# Designing a minibinder against a tail assembly chaperone

The starting design is an 80-residue minibinder that rests its first and third helices against a tail assembly chaperone.

Target sequence: MTDDIIQPPVIERAKVFINGVEVNPDDYAPAPVIDTKITRLAFLERFTDTEAVQVDLASQGATVEAATMRRFMQKVNAATFIDLSRPDTIDGVNALAAYGFFTVERASEILTAPIQEIELP

Starting binder: SSKEEKRKLLQELYDALEENYDEYEEANDDEEIKEVLREGKKKLKEIAKTGDTKKFAETHLKVMSDALKLKAKKEAEKAQ

The two are predicted to dock like this:
């Protein structure tokens, strides 16, 4: 279960400086909210079906490695949302790459692909 | 037909894993680690033909666990 009190900073503010100049909130479009949280479903959809099936099959065994995969998936399934900036999220995805389910480059794509509006909680 | 479906699934999974294994092998300079990956790939190819999904997944994890342990051992030796 993810603790909601651990959130990345939201940099959108009523008083914002752009290039050293304070802007009037009434005169500019709000800065995009930089939020690293996505829904649990959105996180799971960042994986291909092949990747998800491979991890699922691997997680079903009795080995320590399988239990590690189950633990990661249990944390994902217990979360209200997935925070892509959390170390345990990053470490979990990178561990899947280390176990060969996808490349390091693919892990980076999963973690850093721009967050779409449909992915927001 | 169930066994045939499993063989087809494992062939698809093997094709994807082969690409990953090749990339991991190319990224490693250590011949011992490369051999673990090569032998693992051979084993997975043969297991895929059998349709044994449990053995396929267990073998993949064992191979990668062995490769990771060997890499950590060699990195610890270099740090000394």
């Amino acid at each position: 279960m993810t603790d909601d009190i651990i959130q990345p900073p939201v940099i959108e503010r009523a008083k914002v400086f752009i290039n050293g100049v304070e802007v009037n909130p009434d005169d500019y479009a709000p800065a995009p909210v930089i939020d690293t949280k996505i829904t649990r479903l959105a996180f799971l959809e960042r994986f291909t079906d092949t990747e998800a099936v491979q991890v699922d099959l691997a997680s079903q065994g009795a080995t320590v490695e399988a239990a590690t995969m189950r633990r990661f998936m249990q944390k994902v399934n217990a979360a209200t949302f997935i925070d892509l900036s959390r170390p345990d999220t990053i470490d979990g995805v990178n561990a899947l790459a280390a176990y060969g389910f996808f490349t390091v480059e693919r892990a980076s794509e999963i973690l850093t692909a721009p967050i779409q509006e449909i992915e927001l909680p | 037909s169930s066994k045939e479906e499993k063989r087809k699934l494992l062939q698809e999974l093997y094709d994807a894993l082969e690409e990953n294994y090749d990339e991991y092998e190319e990224a490693n300079d250590d011949e011992e680690i490369k051999e673990v990956l090569r032998e693992g790939k051979k084993k997975l190819k043969e297991i895929a033909k059998t349709g044994d999904t449990k053995k396929f997944a267990e073998t993949h994890l064992k191979v990668m666990s062995d490769a990771l342990k060997l890499k950590a051992k060699k990195e610890a030796e270099k740090a000394q």

On binder helix 1, L13 lies against target V53 and Q54, while N20 and Y24 hydrogen-bond to the backbone in and around the target's G100–T103 loop. On helix 3, L61 nestles among target A58, E65, A66, Y99 and F101, and binder H60, M64 and L68 gather around Y99. All structures and outcomes here are computed rather than measured, with each effect resting on a model's assessment of the interface.

1. What is the expected effect of L17V on binding? Result: a large predicted loss. Binder L17 only grazes target Q54 and G100, yet with valine the model cannot place the binder reliably. The contacts do not explain so large an effect, though a shorter, β-branched side chain may support helix 1 less well.

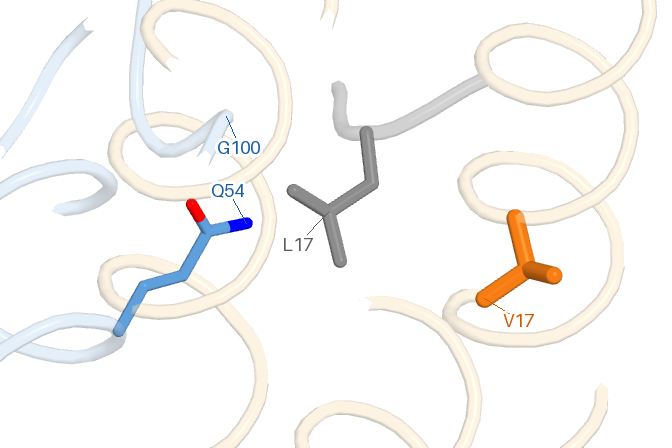
L17V laid onto the earlier pose near target Q54 and G100, with the old side chain gray, the new one orange and target residues blue. Here and below, any dashes link polar atoms that lie close in one sampled model; a bond that most other predictions lack is treated as absent in the text.

2. Would L17V/L68D make the complex more or less stable? Result: much less stable, by prediction. Binder L68 normally covers target A98 and Y99, a patch that probably suits a charged aspartate poorly. No dependable pose emerges, but that is also true of L17V alone, so the cost of L68D is unclear.

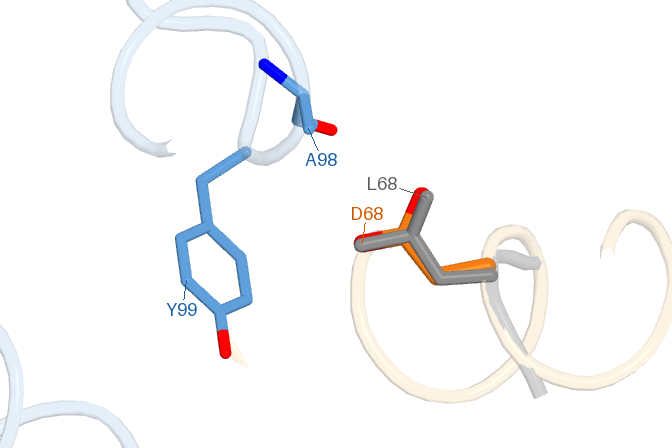
L68D overlaid on the earlier pose, beside target A98 and Y99.

3. Does L17Y give a stronger or weaker binder? Result: weaker in the model. Leucine's light touch on target Q54 and G100 gives way to an uncertain placement. Since both smaller and larger residues lose ground, leucine's shape may be what matters.

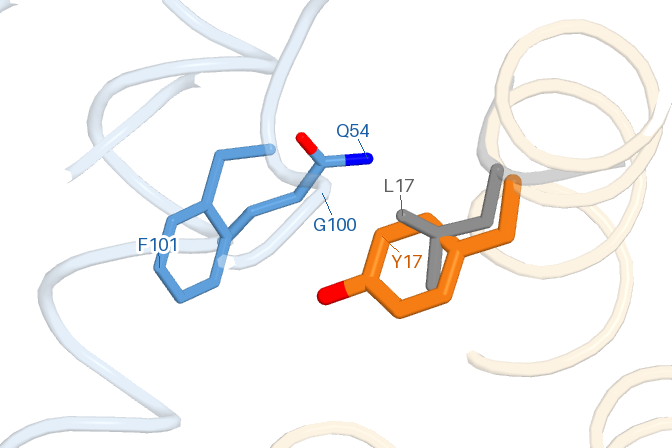
L17Y with target Q54, G100 and F101.

4. How should L9I affect binding? Result: it is expected to diminish it. On helix 1, L9 brushes target V53 and L57, whereas isoleucine makes no consistent contact. Branching closer to the backbone may pull the side chain out of reach.

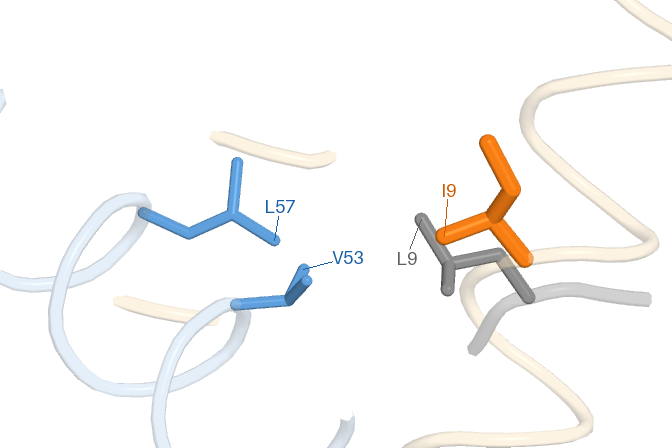
L9I near target V53 and L57.

5. With L61E/L68I, is the complex more or less stable? Result: predicted to be far less stable. Both binder leucines ordinarily touch target Y99, and the variant has no reliable pose. Glutamate at 61 would bring charge into a largely nonpolar pocket beside target E65, a plausible penalty, although L68I may contribute too.

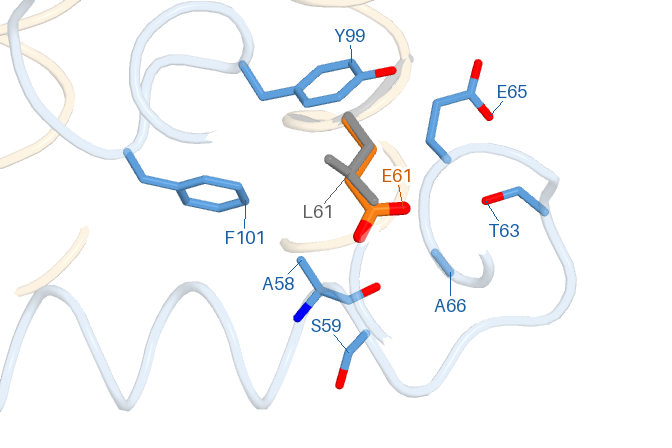
L61E laid onto the earlier pose, among target A58, E65, A66, Y99 and F101.

6. Is the binder stronger or weaker with L61Y? Result: much weaker, as modelled. Leucine fits between the target's helices and F101, but tyrosine leaves the binding mode unresolved. The pocket probably lacks room for a large ring with a polar tip.

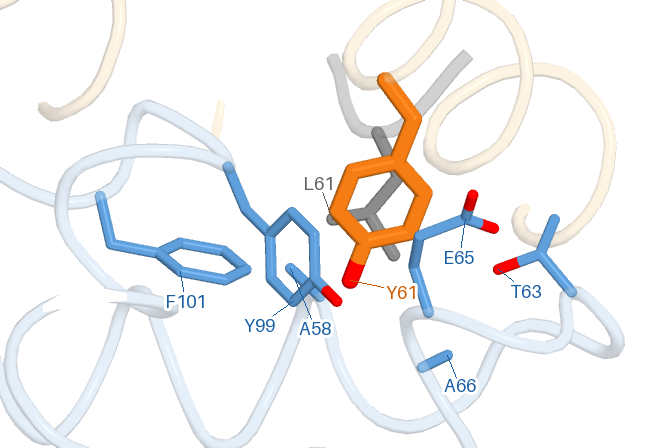
L61Y amid target A58, T63, E65, A66, Y99 and F101.

7. What should L13T do to binding? Result: a sharp drop is expected. Binder L13 leans on target V53 and Q54, and its backbone hydrogen-bonds to the latter. Threonine yields no convincing pose, perhaps because it is too short and polar to cover that surface.

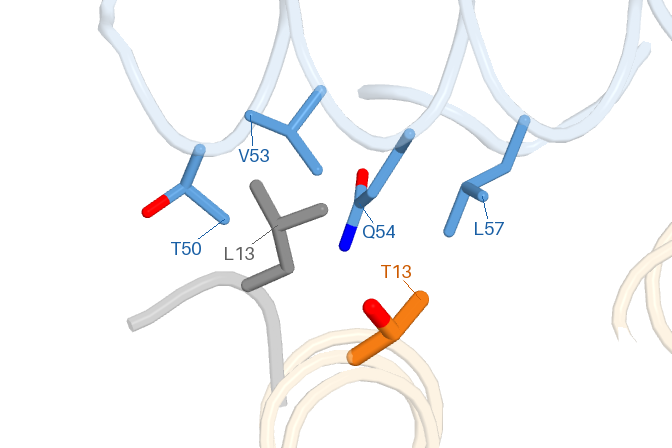
L13T facing target T50, V53, Q54 and L57.

8. Would E23V raise or lower the stability of the complex? Result: predicted stability rises. Binder E23 touches target T103 but sits near another negative charge, target E105. Valine keeps the contact and presumably relieves the repulsion, while binder L9 now settles against target V53. This variant replaces the starting design as the current lead.

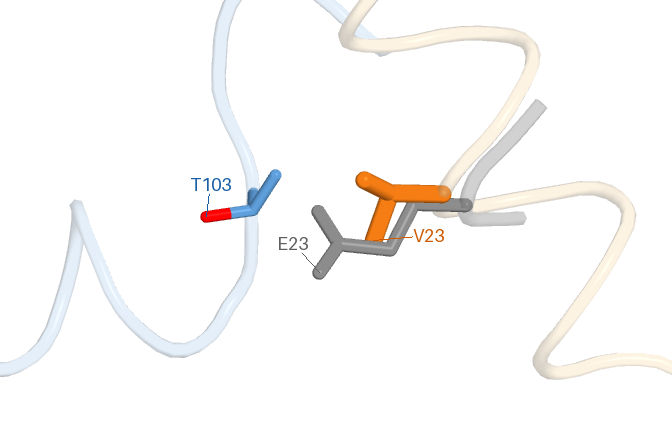
E23V beside target T103.

9. Does adding M64F make a stronger or weaker binder? Result: much stronger, by prediction. Methionine and phenylalanine both rest on target Y99 and G100, so the partners are unchanged. A flat, rigid ring may fit more snugly over the backbone that glycine leaves exposed. M64F joins E23V in the current lead.

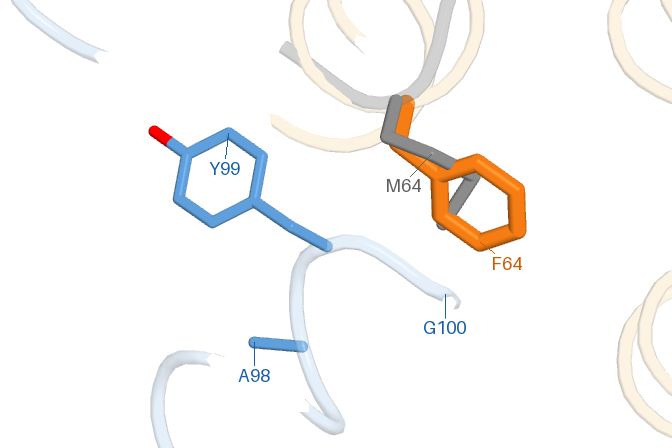
M64F with target A98, Y99 and G100.

10. What effect is expected from F64L? Result: greatly diminished binding in the model. With leucine replacing the ring on target Y99 and G100, the binder finds no clear placement. Being hydrophobic seems insufficient here, and leucine may lack the reach of phenylalanine or methionine.

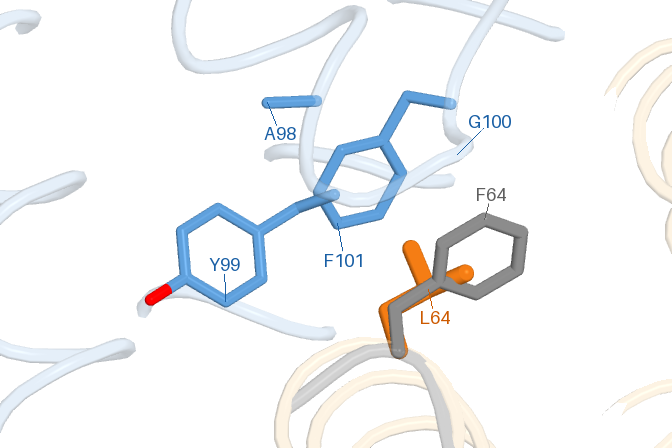
F64L overlaid on the earlier pose, near target A98, Y99, G100 and F101.

11. If L13D goes in, is the complex more or less stable? Result: computed to be far less stable. In the current lead, L13 contacts target T50, V53 and Q54, but aspartate leaves no trustworthy pose. As with threonine, a short polar group probably cannot replace leucine's packing, and burying a charge would add to the cost.

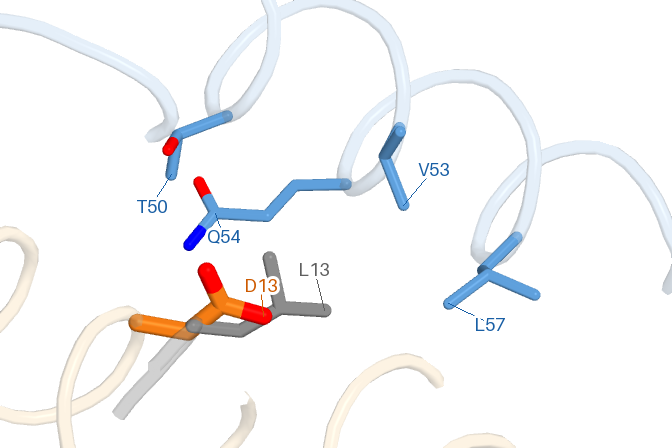
L13D opposite target T50, V53, Q54 and L57.

12. Would K54Q/E58D make the binder stronger or weaker? Result: predicted to be stronger. Neither original helix 3 residue holds a steady contact with the target. Now binder Q54 hydrogen-bonds to the backbone of target L57 and lies against target Q60, while binder D58 skims target G61. These added contacts may explain the gain, but neither substitution is tested alone. Both enter the current lead.

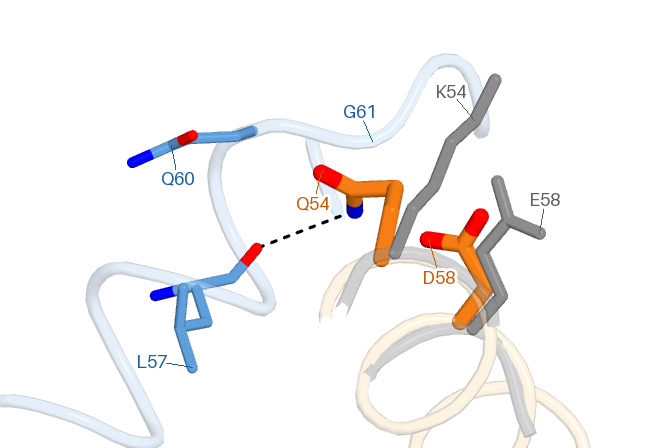
K54Q/E58D with target L57, Q60 and G61.

13. How is Y24L/F64M expected to change binding? Result: predicted binding declines. Binder Y24 hydrogen-bonds to the backbone of target A97 and F102 and touches T103, whereas leucine merely grazes G100. Binder N20 also loses its bond to target F101. Methionine keeps the partners of position 64 but undoes a favorable substitution, so the share owed to Y24L is uncertain.

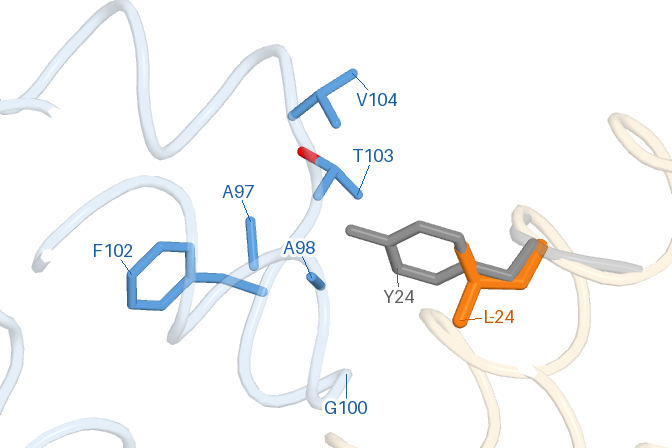
Y24L near target A97, G100, F102 and T103.

14. Is the complex more or less stable with L17T/H60F? Result: much less stable in the prediction. Threonine trades leucine's packing on target Q54 for a hydrogen bond. Phenylalanine touches target Q54, G100 and F101 but cannot make histidine's bond to the Y99 backbone. Binder F64 gains contact with target A98, yet L13 loses its packing on target V53 and its backbone bond, and N20 loses its bond to target G100. Together, the substitutions appear to shift helix 1 out of its seat.

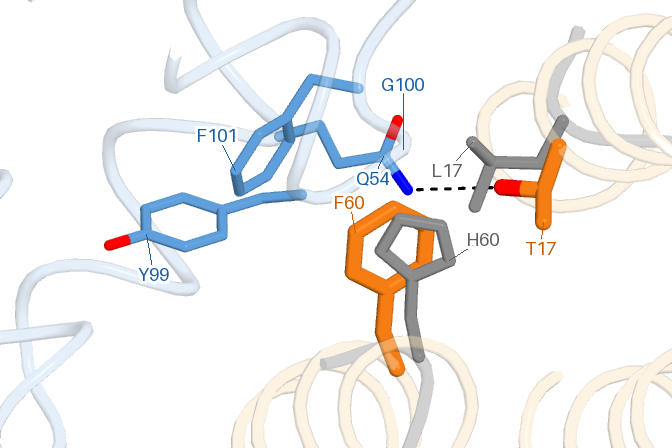
L17T/H60F with the old binder laid onto the new pose, showing target Q54, Y99, G100 and F101.

15. Does N20Q/L61V give a stronger or weaker binder? Result: far weaker, as computed. Binder N20 hydrogen-bonds to the backbone of target G100 and F101, while the longer glutamine only brushes that loop. Binder L61 fills its pocket, which in the current lead includes target M69, but valine retains only E65. Either mismatch in length could be responsible.

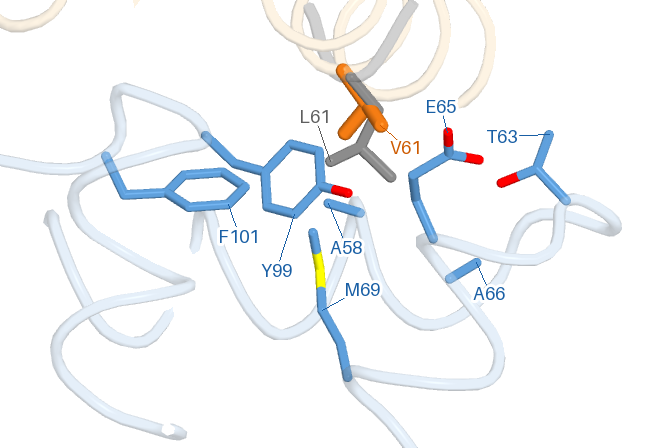
L61V among target A58, E65, A66, M69, Y99 and F101.

16. What is the likely effect of Y24F/F64M? Result: a large predicted loss of binding. Phenylalanine at 24 rests on target G100 and T103 but lacks the hydroxyl that bonds to A97 and F102. Methionine still touches target Y99 and G100. The lost bonds and the reversal at 64 probably both matter, though the contacts do not explain why this drop exceeds that of Y24L/F64M.

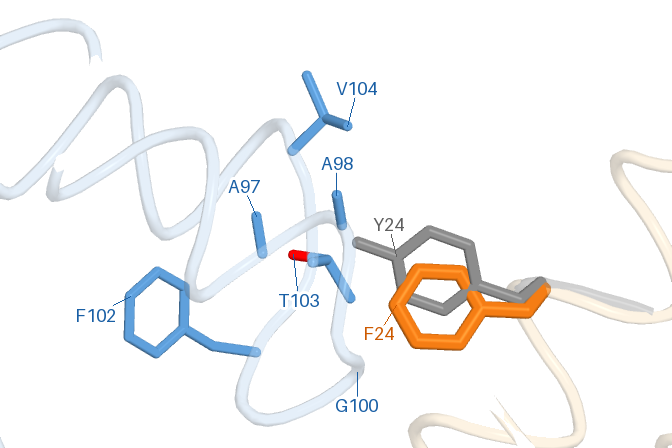
Y24F near target A97, G100, F102 and T103.

## What this target wants from a binder

The best design overall is variant 12, which carries E23V/K54Q/E58D/M64F. Its interface is modelled with confidence, and it is predicted to bind far better than the start.

Final sequence: SSKEEKRKLLQELYDALEENYDVYEEANDDEEIKEVLREGKKKLKEIAKTGDTQKFADTHLKVFSDALKLKAKKEAEKAQ

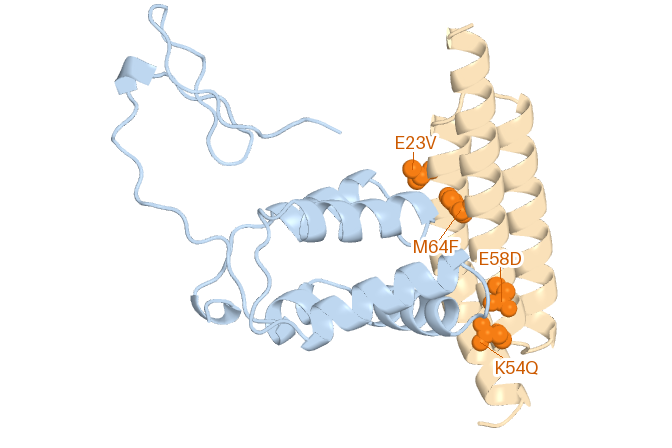
The whole final complex, with the target pale blue, the binder pale orange and side chains that differ from the start as orange spheres.

The predictions favor a closely fitted nonpolar core: binder leucines at 13, against target V53 and Q54, and at 61, in the pocket lined by target Y99 and F101. At 64, phenylalanine outranks methionine and leucine. Leucine is also preferred at binder 9 and 17 despite modest contacts, and is worth keeping at 68, although that position is only changed in pairs.

Around this core, the favored design bonds to the target's backbone through binder N20, Y24, Q54 and H60, with the evidence again coming from paired substitutions. Binder Q54 comes with D58, and position 23 does better with neutral valine than with glutamate near target E105.

The predictions argue against short polar residues at binder 13, against charge or a change of size at 61, and against replacing the backbone-bonding side chains with ones that offer only packing.